# Shaping a minibinder against a Mycoplasma deglycase

The target is protein/nucleic acid deglycase 3 from Mycoplasma.

Target sequence: MKKIALYLNPGFEEIEAVTVCDVLKRAGILVDMVSTINQLEVKGSHNIVIRADKLWKDLNVNYYDGMVLPGGSGVTSLFDNQTLIDNILEFNKNNKLIASICAAPQVIGQTKLLDNKTITHYPNCNFNLSKANVVNQPYVVDSNFITGASAGSSMLFSLAIVEYLLGKEKKEEIYKSLVIFG

Starting binder: QRSETERAEERFRQARQEMAALEREFFDGGGGDYADLQATPEFQKAFERLQRVMQEVQAAREADREEEEQQ

A model of the two together, with the target as the first chain:
Amino acid sequence: MKKIALYLNPGFEEIEAVTVCDVLKRAGILVDMVSTINQLEVKGSHNIVIRADKLWKDLNVNYYDGMVLPGGSGVTSLFDNQTLIDNILEFNKNNKLIASICAAPQVIGQTKLLDNKTITHYPNCNFNLSKANVVNQPYVVDSNFITGASAGSSMLFSLAIVEYLLGKEKKEEIYKSLVIFG
Amino acid sequence: QRSETERAEERFRQARQEMAALEREFFDGGGGDYADLQATPEFQKAFERLQRVMQEVQAAREADREEEEQQ
Repeated sequence: MKKIALYLNPGFEEIEAVTVCDVLKRAGILVDMVSTINQLEVKGSHNIVIRADKLWKDLNVNYYDGMVLPGGSGVTSLFDNQTLIDNILEFNKNNKLIASICAAPQVIGQTKLLDNKTITHYPNCNFNLSKANVVNQPYVVDSNFITGASAGSSMLFSLAIVEYLLGKEKKEEIYKSLVIFG
Repeated sequence: QRSETERAEERFRQARQEMAALEREFFDGGGGDYADLQATPEFQKAFERLQRVMQEVQAAREADREEEEQQ
């Protein structure tokens, strides 16, 4: 059974976080929402409060098959955060999924792991990404990295994570169940 | 002698450290809701400074990249 750590930091993008959580759970993926502060209730960038499952001080990377970092105006608090940097590096050392969306690829970029990778991100959110190959797509999969462009890309980004972890057949099953038009 | 990029990155590190200090003081003082911290003038000023410095760092890094590509 696959398990994902979904980080919730103050100012997280609610559409991105909830969509990832909901879509992955529909696929049978276990999701822990992990607070980056000393309380379980985390307020997103549009003032929606979500109660996380645990605090990141209690996070053990060995229990997870990957991580997801949502965007939002609050990602700036995660730059130079050594705990998060160490967690990302540990996920990567074990070739585990590292997924980020919107403004969040900038945070992954501080580790240099996205250098020479093909990625996407939110328009103009290119801090720490100067050595990446940036494309204008709703999501991109490259190696163990998945990046998404925006809140509007959240559904497709989440389905890409399902395909990465569980394969194309499961992704197609979930895609049909979500009744996506267009 | 430091490059423009190195000087900008030092300012970024200092701005981020100032924000981290505000967060630490607030939560150590029993502050509670993070939204209350975000509403303070001190935090808003620190956040604005951080955003400005990030733009400076990115511009300096882009200038370095362009010079490398011309060589």

All structures and outcomes here are computational predictions, and none has been measured experimentally.

## Mutant 1

The binder's loop takes leucine in place of Gly32 and tyrosine in place of Asp33, while helix 3 takes tyrosine in place of Val57 and threonine in place of Gln58. The mutant scores below the starting design, which remains the baseline. Neither docks convincingly, so contacts cannot explain the difference.

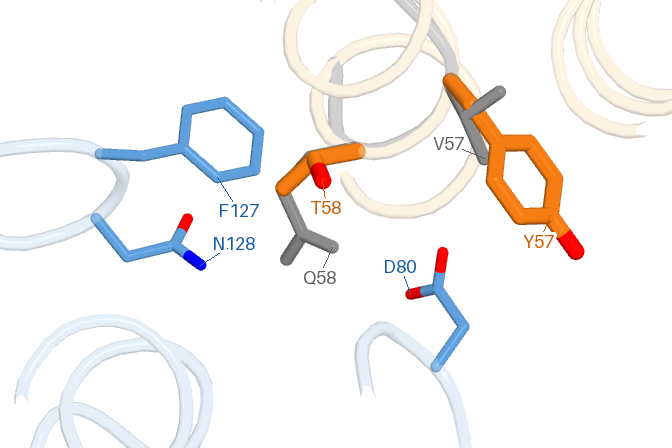
Threonine in place of Gln58 and tyrosine in place of Val57 near target Asp80, Phe127 and Asn128, with old side chains gray, new ones orange and target residues blue. Only one of the repeated predictions is pictured each time, with dashes for its possible hydrogen bonds; the text counts only contacts that most of the models share.

## Mutant 2

Helix 1 receives arginine in place of both Glu10 and Glu23; helix 2, tryptophan in place of Tyr34 and valine in place of Ala35. These mutations are expected to enhance affinity and become the baseline.

A defined binding mode appears. Trp34 lies against target Pro10, Gly11 and Ser45 and hydrogen-bonds to target Ser73. Its broad ring and NH donor plausibly suit these small residues, though its contribution is not isolated. Arg23 and Val35 only graze the target, and Arg10 makes no lasting contact.

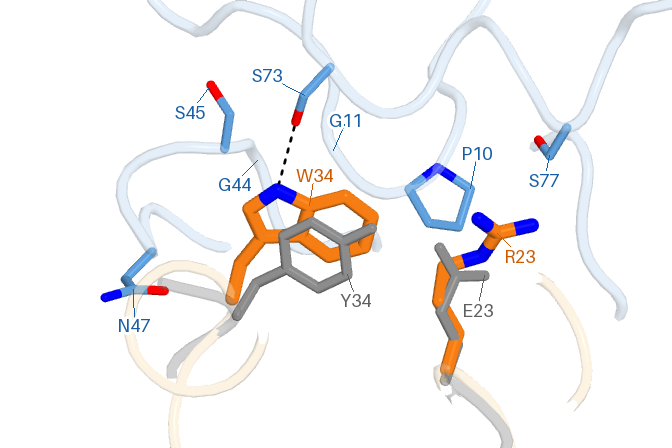
Tryptophan in place of Tyr34 and arginine in place of Glu23, near target Pro10, Ser45 and Ser73.

## Mutant 3

With histidine in place of Arg23, leucine in place of Gln55, isoleucine in place of Glu62 and tyrosine in place of Glu69, the binder scores far below the baseline. Docking becomes uncertain, perhaps because helix 3 loses Glu62's hydrogen bond to target Ser130 and Glu69's salt bridge to target Lys131.

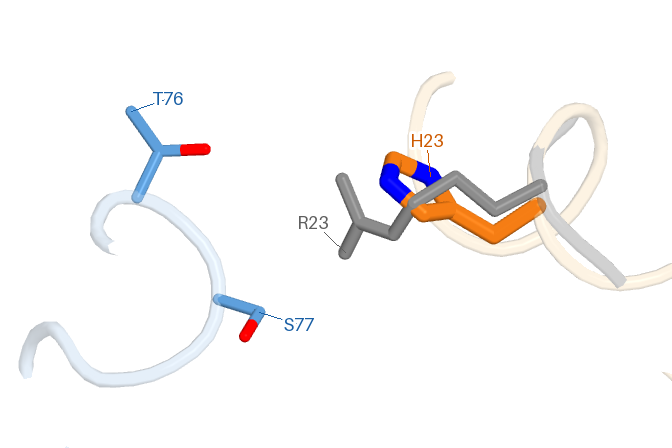
Histidine in place of Arg23, near target Thr76 and Ser77.

## Mutant 4

Threonine in place of Arg16 (helix 1) and leucine in place of Arg61 (helix 3) are expected to reduce affinity sharply. Both arginines form salt bridges with target Asp80 in the baseline. Neutral replacements cannot, which may explain why the mutant has no reliable placement.

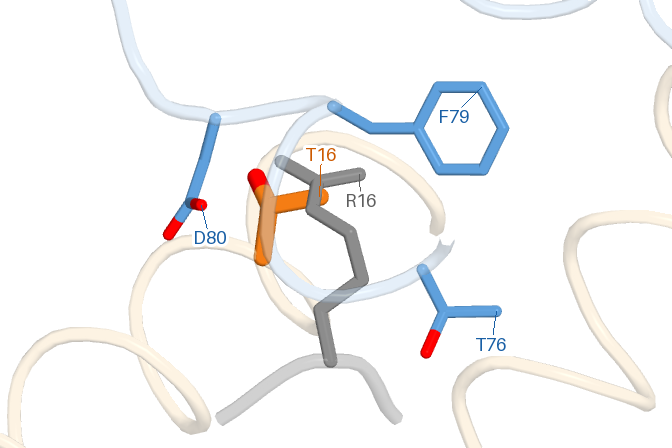
Threonine in place of Arg16, near target Phe79 and Asp80.

## Mutant 5

This mutant has methionine in place of Gln38, glutamate in place of Gln58, lysine in place of Arg61 and alanine in place of Glu62. It scores far below the baseline and docks unreliably. The original residues at 58, 61 and 62 hydrogen-bond to target Asn128 or Ser130, so disturbing that network is a plausible cause.

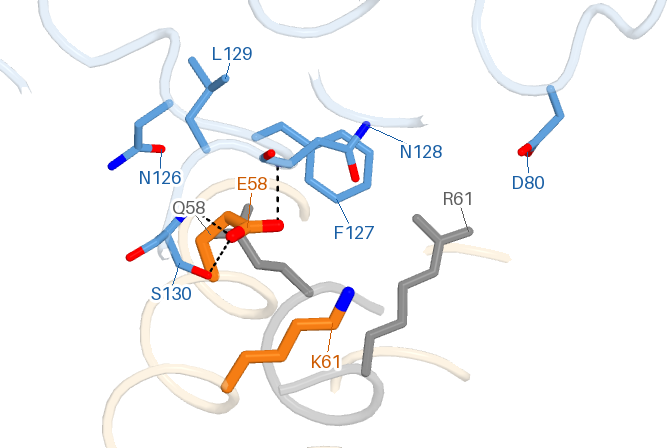
Glutamate in place of Gln58 and lysine in place of Arg61, near target Asp80 and Asn128.

## Mutant 6

Aspartate in place of both Glu62 and Arg65, on helix 3, scores above the baseline and is carried forward. Asp62 keeps the hydrogen bond to target Ser130. Arg65 pairs with target Asp115 but sits near the positive target Lys112; Asp65 instead forms a salt bridge with target Lys131. An acid probably fits better near these two lysines.

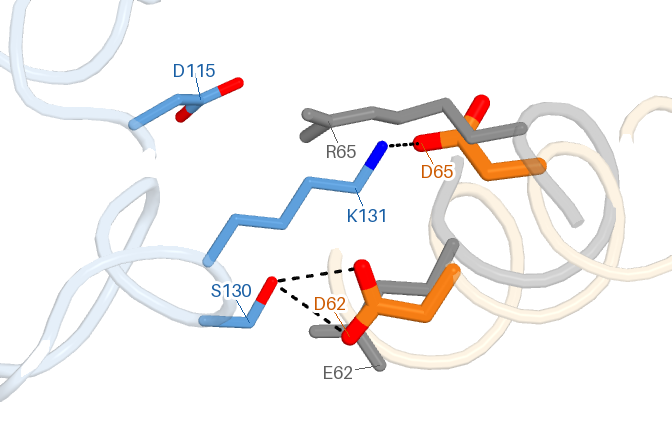
Aspartate in place of Glu62 and Arg65, near target Asp115, Ser130 and Lys131.

## Mutant 7

Tyrosine in place of Asp33 and alanine in place of Asp65 are expected to reduce affinity greatly. The binding mode becomes unclear. Alanine cannot pair with target Lys131, and tyrosine may fit poorly where Asp33 meets target Asn47.

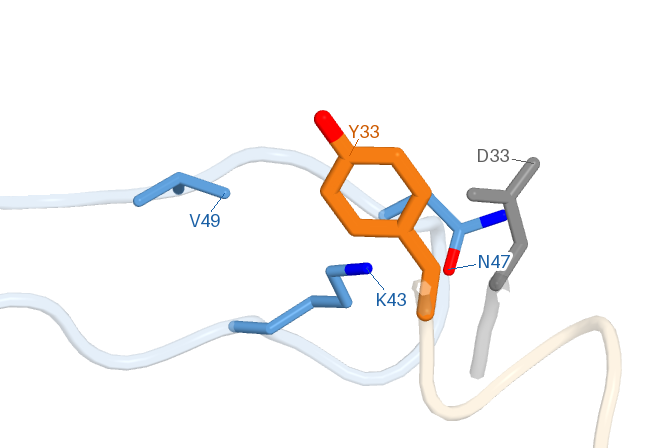
Tyrosine in place of Asp33, near target Lys43 and Asn47.

## Mutant 8

With isoleucine in place of Val35 and threonine in place of Asp62, the design scores below the baseline. Ile35 rests against target Asn47 without Val35's backbone hydrogen bond, and Thr62 only brushes target Ser130. Losing two hydrogen bonds may outweigh the added packing.

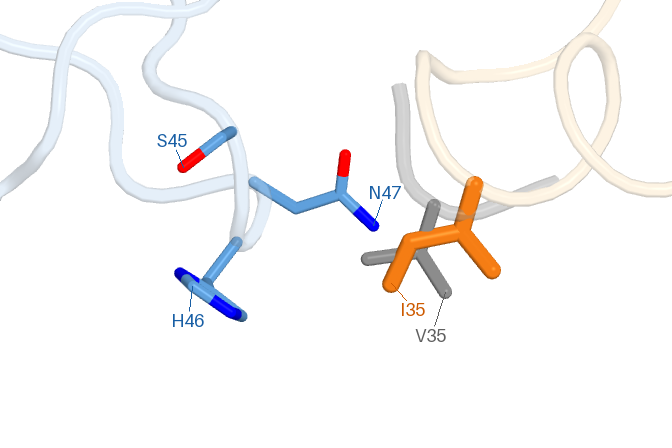
Isoleucine in place of Val35, near target His46 and Asn47.

## Mutant 9

Isoleucine in place of Leu50 and glutamate in place of Asp65 leave predicted affinity about level and are not kept. Ile50 still contacts target Thr76, while Glu65 forms salt bridges with both target Lys112 and Lys131. Both positions seem to tolerate close chemical relatives.

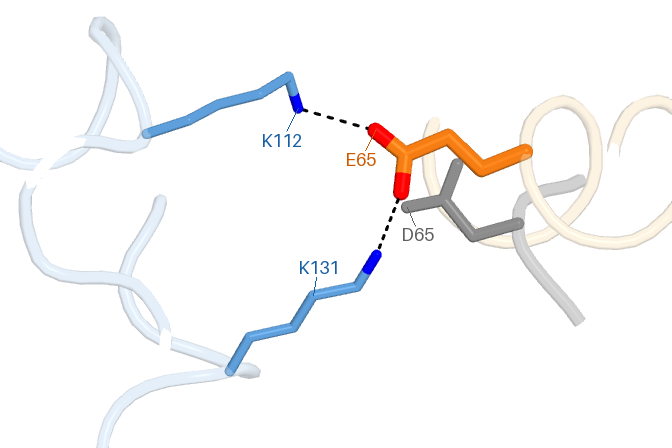
Glutamate in place of Asp65, near target Lys112 and Lys131.

## Mutant 10

Here the binder has leucine in place of Ser3, phenylalanine in place of Trp34, and asparagine in place of both Gln55 and Gln58. It scores far below the baseline. Phe34 still meets target Gly11 and Ser45, but with a smaller ring. The shorter Asn58 hydrogen-bonds to target Asn126 instead of the backbone of target Asn128. Either could matter, though the contacts do not clearly explain so large a loss.

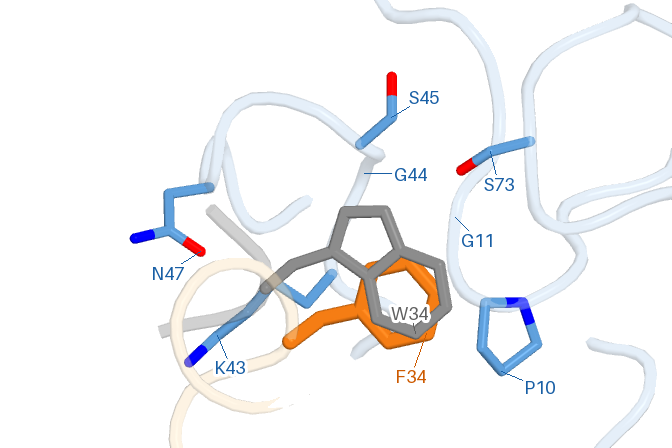
Phenylalanine in place of Trp34, near target Gly11 and Ser45.

## Mutant 11

The mutations are asparagine in place of Ala20, glutamate in place of both Asp36 and Gln38, and phenylalanine in place of Gln51. Together they are expected to enhance affinity substantially and form the new baseline.

Their own contacts explain little. Asn20 and Phe51 skim target Ser77 and Asn124 respectively, Glu38 keeps a hydrogen bond to target Ser73, and Glu36 has no steady partner. The benefit may be indirect: Arg23 gains a hydrogen bond to the backbone of target Ser73, Asp33 gains one to target Asn47, and Phe27 settles against target Ser77.

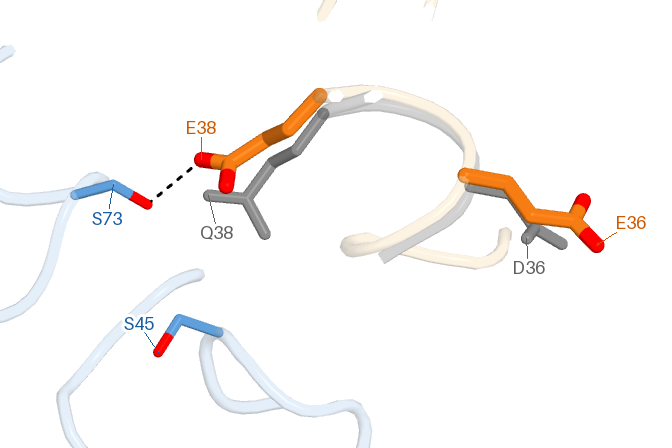
Glutamate in place of Gln38 and Asp36, with target Ser45 and Ser73.

## Mutant 12

With asparagine in place of Gly30 and alanine in place of Glu69, the mutant scores about level with the baseline, which stands. Only glancing contacts with target Gln39 and Lys131 disappear, suggesting that both positions are peripheral here.

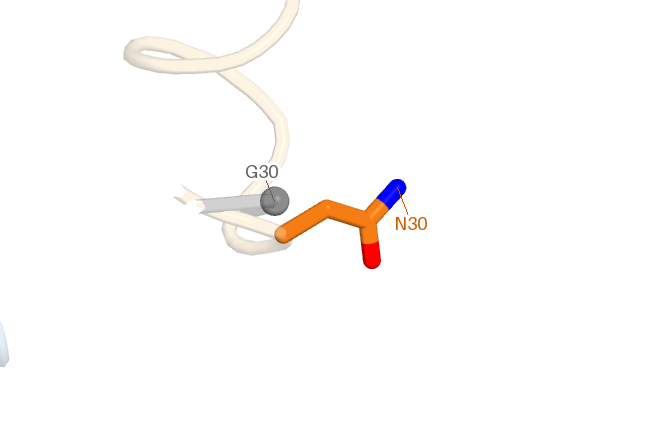
Asparagine in place of Gly30, with no target residue near enough to draw.

## Mutant 13

Glutamate in place of Arg16, tyrosine in place of Phe27, and isoleucine in place of both Val35 and Met54 are expected to reduce affinity markedly. Glu16 puts a negative charge beside target Asp80, probably turning attraction into repulsion. Tyr27 shifts from target Ser77 to target Ile37, while both isoleucines preserve existing contacts.

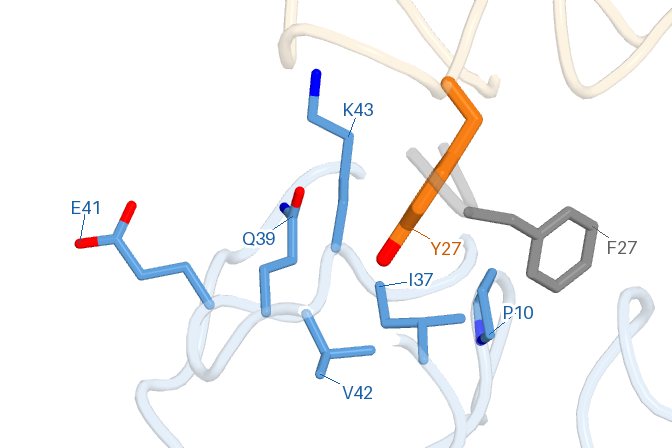
Tyrosine in place of Phe27, near target Pro10 and Ile37.

## Mutant 14

This design carries alanine in place of Arg16, asparagine in place of Phe26, serine in place of Gln58 and leucine in place of Asp62. It scores far below the baseline. These positions lose their hold on target Asp80, Lys43, Asn128 and Ser130 respectively, so the cost may be shared.

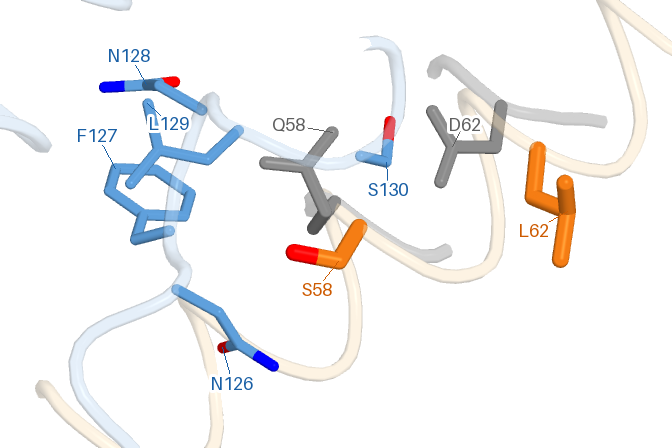
Serine in place of Gln58 and leucine in place of Asp62, near target Phe127, Asn128 and Ser130.

## Mutant 15

Asparagine in place of Arg16 and alanine in place of Leu37 are expected to reduce affinity steeply. Short, neutral Asn16 loses the salt bridge to target Asp80 and the hydrogen bond to the backbone of target Phe79. That is the likelier cause, although Leu37, which lacks steady target contact, could support the binder's fold.

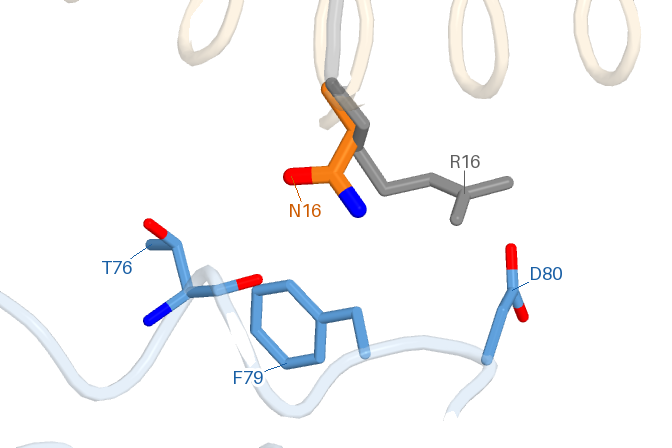
Asparagine in place of Arg16, near target Thr76, Phe79 and Asp80.

## Mutant 16

With isoleucine in place of both Phe27 and Val57, tyrosine in place of Phe51 and glutamate in place of Arg61, the binder scores far below the baseline. Ile27 scarcely reaches target Pro10, where the ring had packed, and Glu61 loses the hydrogen bond to target Asn128. Neighbouring Gln58 and Asp62 also lose contacts, suggesting that helix 3 loosens.

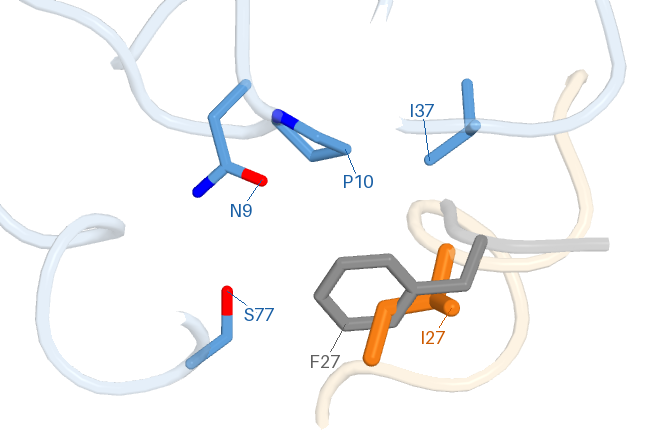
Isoleucine in place of Phe27, near target Pro10 and Ser77.

## Mutant 17

Lysine in place of Arg23, proline in place of Asp33, glutamine in place of Glu38 and alanine in place of Leu50 are expected to reduce affinity severely. No dependable binding mode remains. The original residues hydrogen-bond to target Asn47, Ser73 and Thr76, with Leu50 packed against that threonine, so several supports may fail together.

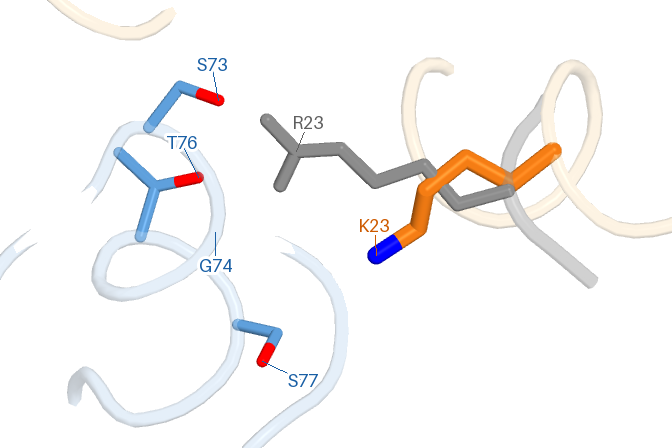
Lysine in place of Arg23, near target Ser73 and Thr76.

## What the predictions favor

The best design is mutant 11, which also carries the mutations of mutants 2 and 6 and scores far above the start, with a confidently modelled interface.

Final binder: QRSETERAERRFRQARQEMNALRREFFDGGGGDWVELEATPEFQKAFERLFRVMQEVQAARDADDEEEEQQ

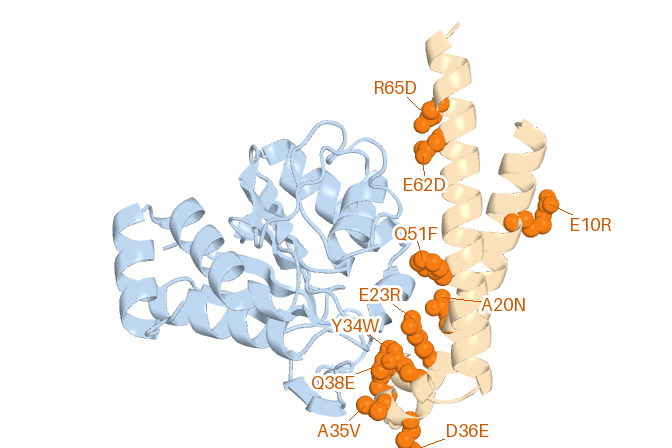
The final complex, with the target pale blue, the binder pale orange and mutated side chains as orange spheres.

On helix 1, the predictions favor arginine at 16 for target Asp80, a long hydrogen-bond donor at 23 for target Ser73 and Thr76, and phenylalanines at 26 and 27 for target Lys43 and Pro10. In the loop and helix 2, they favor Asp33 beside target Asn47, Trp34 over target Gly11 and Ser45, and Glu38 at target Ser73.

Hydrophobic Phe12, Met54 and Val57 cover the patch formed by target Phe79 and Phe127, while leucine or isoleucine at 50 meets target Thr76. Helix 3 then turns polar, with Gln58 and Arg61 bonding to target Asn128, Asp62 to target Ser130, and an acid at 65 pairing with target Lys131.

The predictions argue against replacing Arg16 or Arg61, shortening Gln58, or removing the acids at 62 and 65. Every mutant combines several mutations, so these individual preferences remain inferences.